The target is a DUF1090 domain-containing protein from Vibrio.

Target sequence: MKKRTLVTGLLVLLPVCSALAKPQLTGCAAKEHDIKQQIEQAHKHNNPHRADGLHKALREVREHCTDESLRRERLSDVHEKEHEVTQRLRDLDEAKQSGNPEKIEKRKKKLKEARQELAEAKAELSK

Starting minibinder: SRLLAWAKRYLRRNNLPPLDDDELERFFRIALRIAMAEQEDDDDDDDRITEADLENLDSLSGNFRFQRKFRKYIRHYLEQQ

Computed backbone of the complex, before any changes:
């Protein structure tokens, strides 16, 4: 019969240090980390021109990014996508009034795409 | 221009390499050509690019058909490099 003490003891020793060893990056720090990862990938693919452009992007983040400005910019993107969803809903209503099944289906697909883009923009707010 | 500012903001938001004005204008022309070819096959699209848009390209920064084609093409190009 396996004793619970062995399993409990092992779990306590293993997860604590690993869970605390790596900070969770958000905001401008996460943007900087992501650009650094892209630079590494550009080198792996032998693309020095892309790496040079990414070094410029990295400098811009380091010099100009603040978490406040980044959140304001991301909220602006959410509002832009909300506007698009509203427009796609109006387009779908017009198609329904026309009674044309092909128009209705096409507008449903465009609405679905706009909603997906809105969901992605909202997800950026926590990153 | 407003279109250039829109494109530069898109690249910055997405951590993509910045492009100079001449490069961006080439991508605008490519994205516009693709978007117009696509709308030719679509009788009833509310996001139609008009002749007025062609005479004032800054209006394309608010055109959802153009925006989607620009984003799709430029990400493909930059990720293939």
């Amino acid at each position: 019969m396996k004793k619970r003490t062995l399993v409990t003891g092992l779990l306590v020793l293993l997860p604590v240090c690993s869970a605390l060893a790596k900070p969770q990056l958000t905001g401008c720090a996460a943007k900087e980390h992501d650009i650094k990862q892209q630079i590494e990938q550009a080198h792996k693919h032998n693309n020095p021109h892309r790496a040079d452009g990414l070094h410029k992007a990295l400098r811009e983040v380091r010099e100009h990014c603040t978490d406040e400005s980044l959140r304001r910019e991301r909220l602006s993107d959410v509002h832009e996508k909300e506007h698009e969803v509203t427009q796609r809903l109006r387009d779908l209503d017009e198609a329904k009034q026309s009674g044309n099944p092909e128009k209705i289906e096409k507008r449903k697909k465009k609405l679905k795409e706009a909603r997906q883009e809105l969901a992605e923009a909202k997800a950026e707010l926590s990153k | 221009s407003r279109l250039l500012a829109w494109a530069k903001r898109y690249l910055r938001r997405n951590n993509l390499p910045p492009l100079d004005d001449d490069e961006l204008e080439r991508f605008f022309r490519i994205a516009l050509r693709i978007a117009m070819a696509e709308q030719e096959d679509d009788d009833d699209d509310d996001d139609r690019i008009t002749e007025a848009d062609l005479e004032n390209l800054d209006s394309l920064s608010g055109n959802f058909r153009f925006q989607r084609k620009f984003r799709k093409y430029i990400r493909h190009y930059l990720e293939q490099q």

Every structure and every shift in binding here comes from computation, not measurement.

## Trial 1: A5R

We build the A5R variant from the starting design, our parent sequence, and it is predicted to bind neither more strongly nor more weakly. In the binder's first helix, neither alanine nor arginine holds a contact with the target. We keep Ala5.

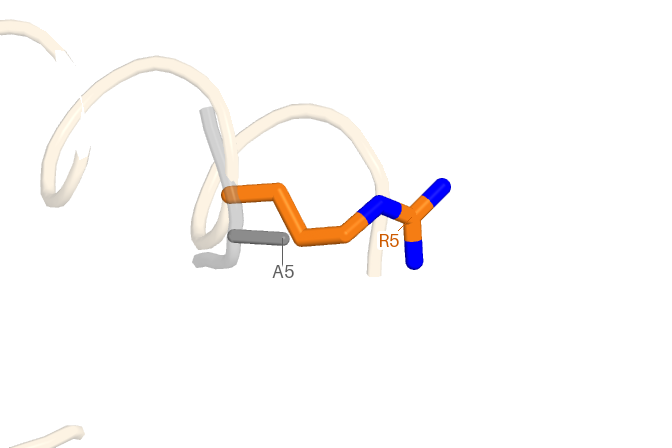
A5R has no target residue close enough to draw; throughout the close-ups, old side chains are gray, new ones orange and target residues blue. In every panel, a dashed line is a polar contact in that particular model; the text counts only contacts that most of the models share.

## Trial 2: D20E and M36L

With D20E and M36L, predicted affinity comes out ahead of the parent sequence. Neither position, in a loop and the second helix respectively, steadily touches the target before or after. The effect may be indirect: binder Arg9 and Asp46 gain salt bridges to target Asp77 and Lys110, although binder Arg68 loses one. Both mutations carry forward.

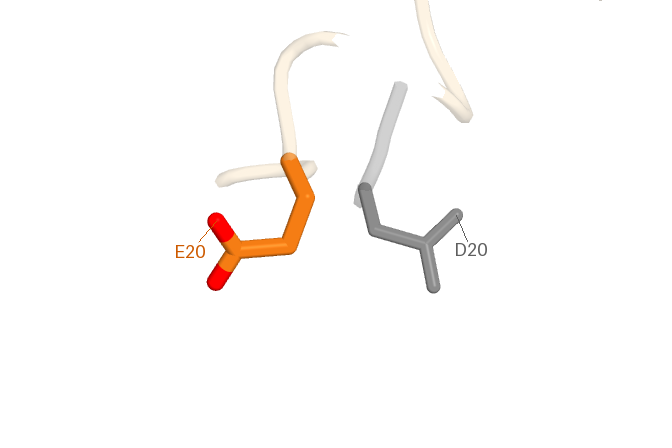
D20E, with no target residue within drawing range.

## Trial 3: R9N and D42N

Computationally, the binder carrying R9N and D42N binds less favorably than the parent sequence. Binder Arg9 pairs with target Asp77 and Glu80, while the short, neutral asparagine holds neither. In the binder's acidic loop, position 42 trades its salt bridge to target Lys106 for a hydrogen bond. Either lost charge could be responsible, and we discard both mutations.

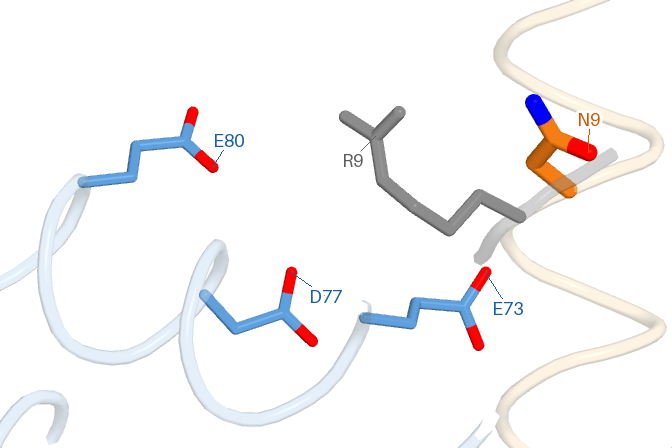
R9N beside target Glu73, Asp77 and Glu80.

## Trial 4: R12L and P17S

Benchmarked against the parent sequence, the R12L, P17S variant ranks far lower for predicted binding. Binder Leu12 preserves the backbone hydrogen bond to target Lys31 but cannot replace arginine's salt bridge to Glu73. Binder Pro17 rests on target Gly53, whereas serine only grazes nearby Arg50 and Leu54. We cannot apportion the cost, and keep neither.

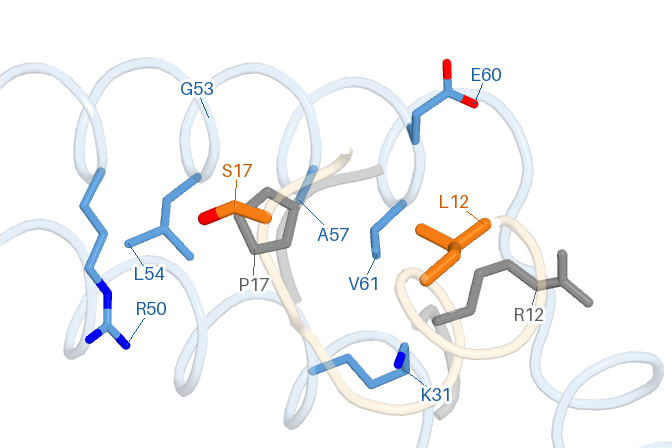
R12L and P17S near target Lys31, Arg50, Gly53 and Leu54.

## Trial 5: N15H

With N15H, the modelled association seems to deteriorate sharply. Asn15, in the loop after the binder's first helix, hydrogen-bonds to target Lys31 and Asp34 and lies against Ile35. Histidine yields no reliable placement, perhaps because its ring cannot reproduce the small amide's geometry. Asparagine stays.

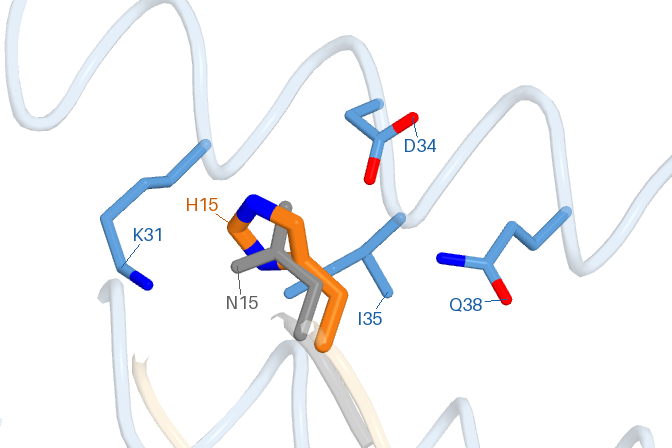
N15H, laid onto the earlier pose, with target Lys31, Asp34, Ile35 and Gln38.

## Trial 6: L16V and R71Y

With L16V and R71Y, computed binding comes out much weaker than for the parent sequence. Binder loop position 16 just brushes target Ala57 either way. In the binder's fifth helix, tyrosine removes a potential repulsion from target Lys81 but makes no lasting contact. Those changes explain little, though binder Asp46 and Asp47 also lose salt bridges. We drop the pair.

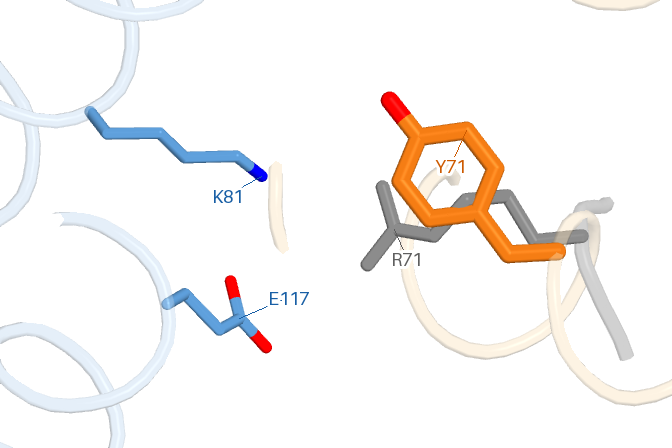
R71Y near target Lys81 and Glu117.

## Trial 7: P17L and D44M

The P17L, D44M variant is predicted to be about as strong a binder as the parent sequence. Binder Leu17 keeps proline's contact with target Gly53 and adds Arg50. Binder Met44 replaces a salt bridge to target Arg107 with packing against Asp91, Glu94 and Arg107. The pose moves, and new packing may offset lost charge pairs. Neither mutation is retained.

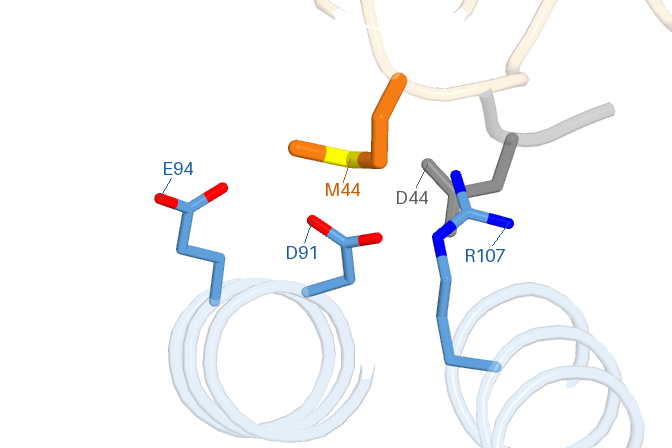
D44M with target Asp91, Glu94 and Arg107, the old binder laid onto the new pose.

## Trial 8: N15Q

The predicted affinity of the N15Q variant falls far behind the parent sequence, and no dependable pose emerges. Glutamine has the same amide as asparagine, one carbon farther out. Hydrogen bonding to target Lys31 and Asp34 therefore appears to need the right reach as well as the right chemistry. We keep Asn15.

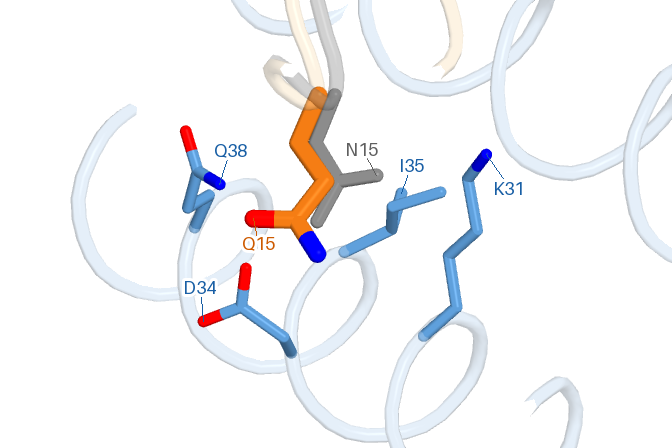
N15Q with target Lys31, Asp34, Ile35 and Gln38.

## Trial 9: P18K

In the model, the binder carrying P18K compares favorably with the parent sequence. Proline lies against target Lys56 and Ala57. Lysine still touches Lys56 and adds a hydrogen bond between its backbone and that of target Gly53. Proline has no backbone NH to donate, which may explain the gain. Binder Glu20 also now pairs with target Lys56. P18K joins the parent sequence.

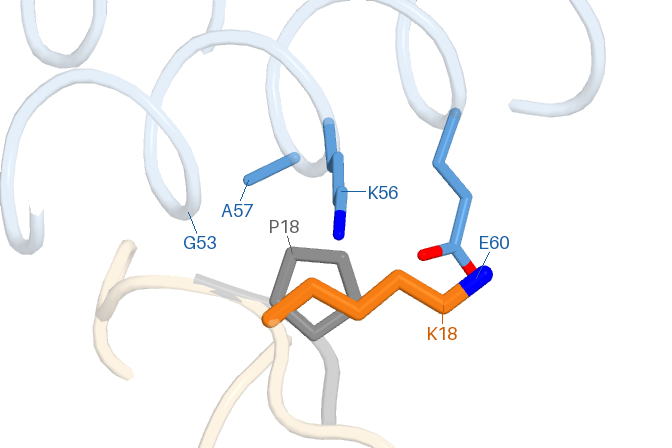
P18K beside target Gly53, Lys56, Ala57 and Glu60.

## Trial 10: P17L and K18R

The P17L, K18R variant ranks far below the parent sequence in predicted binding. The original binder residues cover target Arg50, Gly53, Leu54 and Lys56; their replacements give no trustworthy pose. Leu17 was tolerated beside Pro18, so arginine or the combination may be the difficulty. A free backbone NH is apparently not enough, and we keep neither mutation.

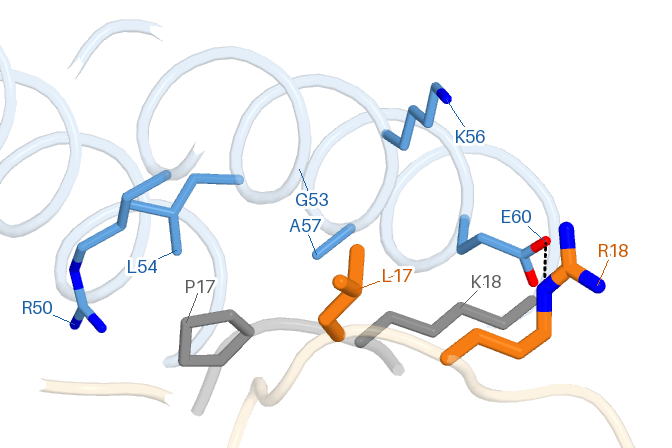
K18R and P17L near target Arg50, Gly53, Leu54 and Lys56.

## Trial 11: K18V and E20F

With K18V and E20F, the modelled association seems to hold. Binder Val18 preserves the backbone bond to target Gly53 and touches Lys56 and Ala57, suggesting that lysine's charge is dispensable. Binder Phe20 gives up glutamate's salt bridge and only skims target Lys56. The parent sequence stands.

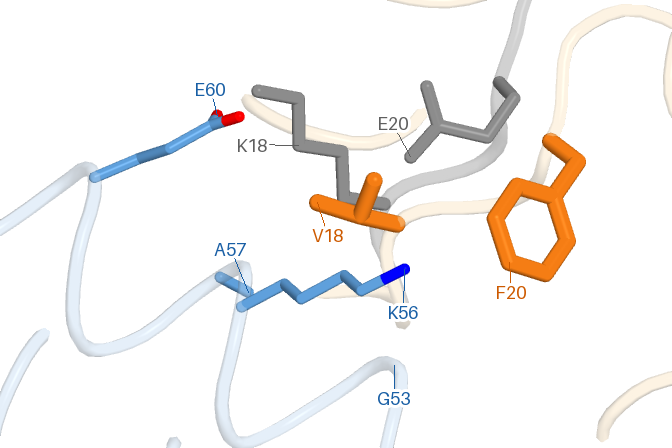
K18V and E20F near target Gly53, Lys56, Ala57 and Glu60.

## Trial 12: N15W

With N15W, predicted binding comes out far weaker than for the parent sequence. Asparagine nestles among target Lys31, Asp34, Ile35 and Gln38, while bulky tryptophan leaves the binder without a credible placement. This site seems to need a compact polar residue, so Asn15 remains.

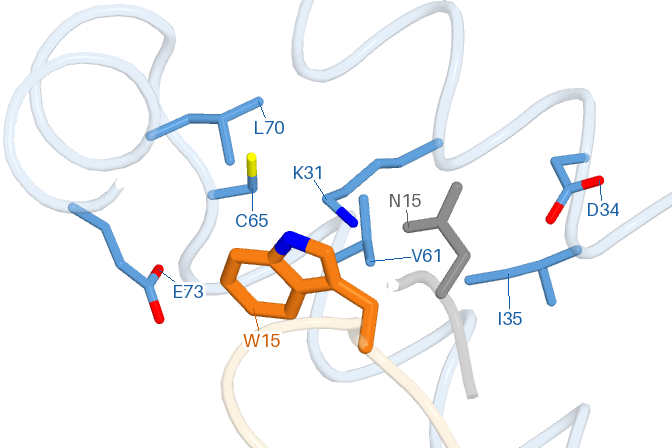
N15W near target Lys31, Asp34, Ile35 and Val61.

## Trial 13: P17S and Q67Y

The P17S, Q67Y variant is predicted to be much the weaker binder, and its pose is uncertain. Binder Pro17 sits on target Arg50, Gly53 and Leu54, whereas Gln67, in the binder's fifth helix, scarcely reaches target Glu80. That makes the small, polar serine the likelier cause, though it is never tested alone. We discard both.

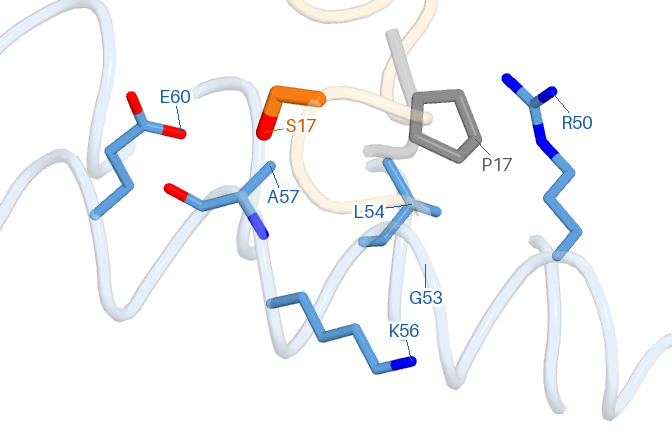
P17S, laid onto the earlier pose, near target Arg50, Gly53 and Leu54.

## Trial 14: R13Y and D46M

With R13Y and D46M, computed affinity trails the parent sequence by a wide margin. At binder position 13, a salt bridge to target Asp77 becomes a hydrogen bond, with new packing on Glu124. Binder Met46 forfeits aspartate's salt bridges to target Arg107 and Lys110, and the pose changes. Removing complementary charges at separate sites plausibly unsettles the complex. Neither mutation stays.

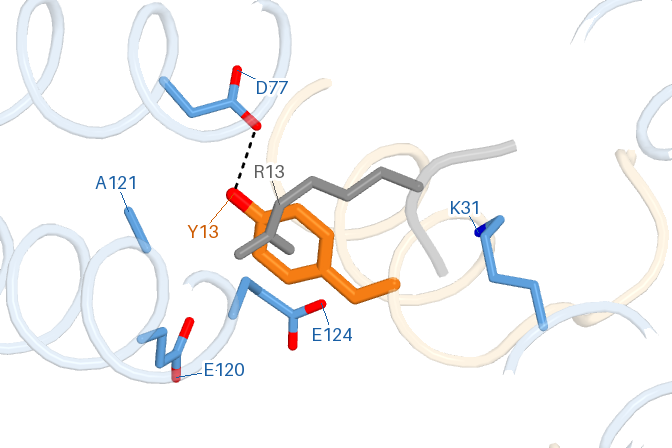
R13Y near target Lys31, Asp77 and Glu124.

## Trial 15: F64L and E79D

Computationally, the binder carrying F64L and E79D binds comparably to the parent sequence. Both lie in the binder's fifth helix. The smaller Leu64 loses most of phenylalanine's contact with target Glu84, while Asp79 forms a salt bridge to target Arg50, which glutamate hardly reaches. The effects may cancel, and we leave the parent sequence unchanged.

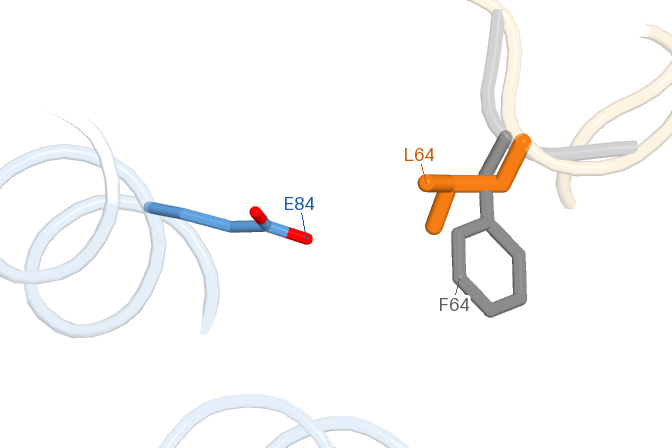
F64L beside target Glu84, the old binder laid onto the new pose.

## Trial 16: R71M

Benchmarked against the parent sequence, R71M ranks about equally for predicted binding. Binder Arg71 pairs with target Glu117 but also sits near the positive Lys81. Methionine engages neither, so attraction and repulsion may vanish together. Losing this charge alone thus seems unlikely to explain the earlier L16V, R71Y result. We keep Arg71.

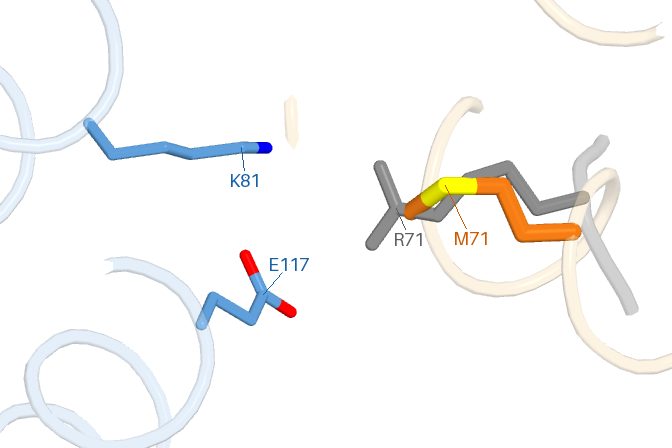
R71M near target Lys81 and Glu117.

## Trial 17: K8R and E79D

With K8R and E79D, the modelled association seems to improve. Position 8, in the binder's first helix, has no steady target contact as either residue, and Asp79 here only brushes target Arg50, as glutamate does. These contacts do not explain the gain, although binder Asp46 and Asp47 engage target Lys110 more fully. Both mutations carry forward.

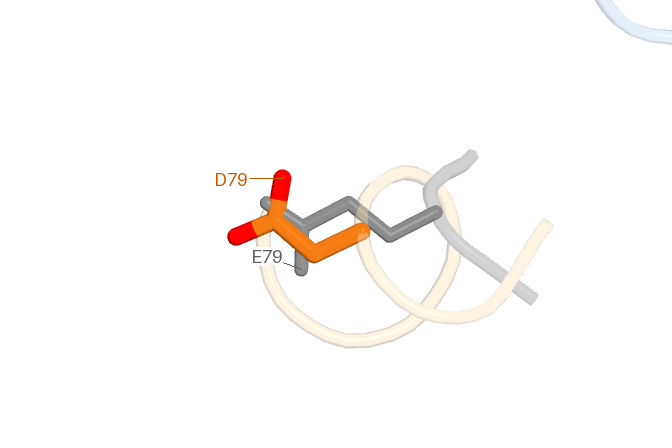
E79D, with no target residue near enough to draw.

## Trial 18: P17A and F27V

With P17A and F27V, predicted binding comes out about equal to the parent sequence. Binder Ala17 loses proline's contact with target Arg50 but retains Gly53 and Leu54, so a small nonpolar group may suffice. Position 27, in the binder's second helix, stays off the interface. We adopt neither.

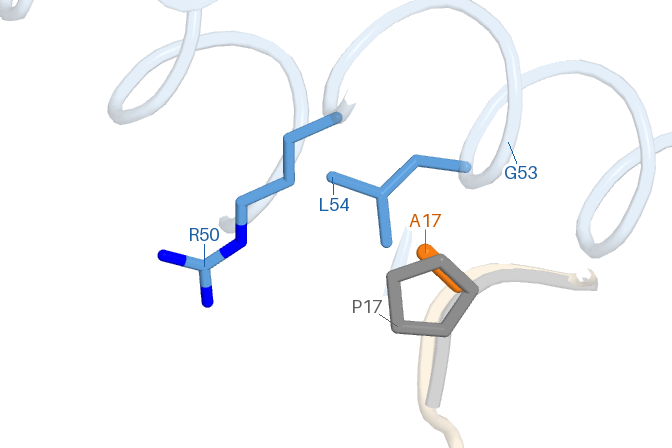
P17A against target Arg50, Gly53 and Leu54.

## Trial 19: D44Y and L78K

The D44Y, L78K variant is predicted to bind far more weakly than the parent sequence. Binder Tyr44 exchanges a salt bridge to target Arg107 for a backbone hydrogen bond. Binder Lys78 loses leucine's backbone bond to target Arg50 and puts a like charge beside it. The pose shifts, and binder Asp46 releases target Lys110. Either mutation could contribute, and both are dropped.

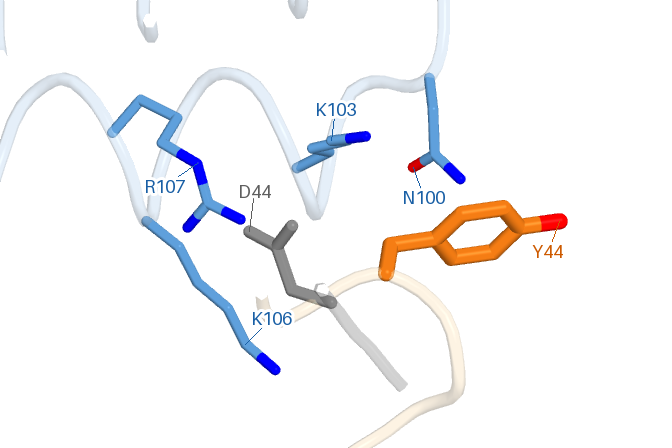
D44Y near target Asn100, Lys103, Lys106 and Arg107.

## What the target wants

The best design carries K8R, P18K, D20E, M36L and E79D, and is predicted to bind far better than the start, with a confidently modelled interface.

Final sequence: SRLLAWARRYLRRNNLPKLEDDELERFFRIALRIALAEQEDDDDDDDRITEADLENLDSLSGNFRFQRKFRKYIRHYLDQQ

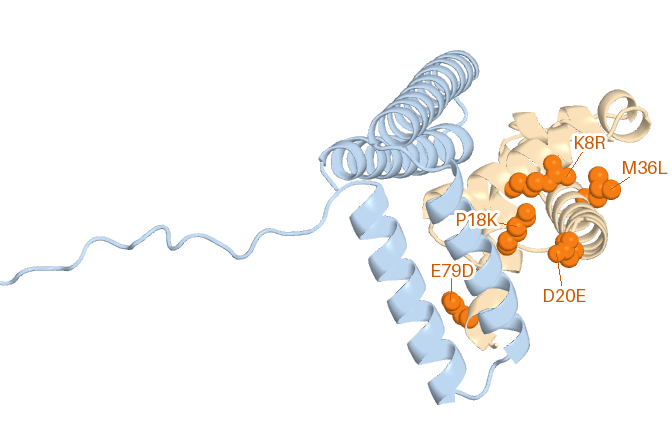
The final complex, with the target pale blue, the binder pale orange and the changed side chains as orange spheres.

The predictions favor, most clearly, asparagine at binder position 15, bonding to target Lys31 and Asp34. They lean toward a nonpolar residue at binder position 17, against target Gly53 and Leu54, and a backbone NH at 18 for Gly53, supplied by lysine or valine.

Beyond that loop, they favor complementary charge, though this evidence comes from paired mutations. Binder Arg9, Arg12 and Arg13 meet target Glu80, Glu73 and Asp77. Binder Asp42, Asp44, Asp46 and Asp47 face target Lys106, Arg107, Lys110 and Arg88. Binder Phe64 and Arg68 add packing and charge pairing around target Glu84, while position 71 accepts methionine.

The predictions argue against enlarging binder Asn15 or neutralizing several charged contacts at once. More tentatively, they disfavor serine at binder position 17, arginine at 18 next to Leu17, and a positive charge beside target Arg50.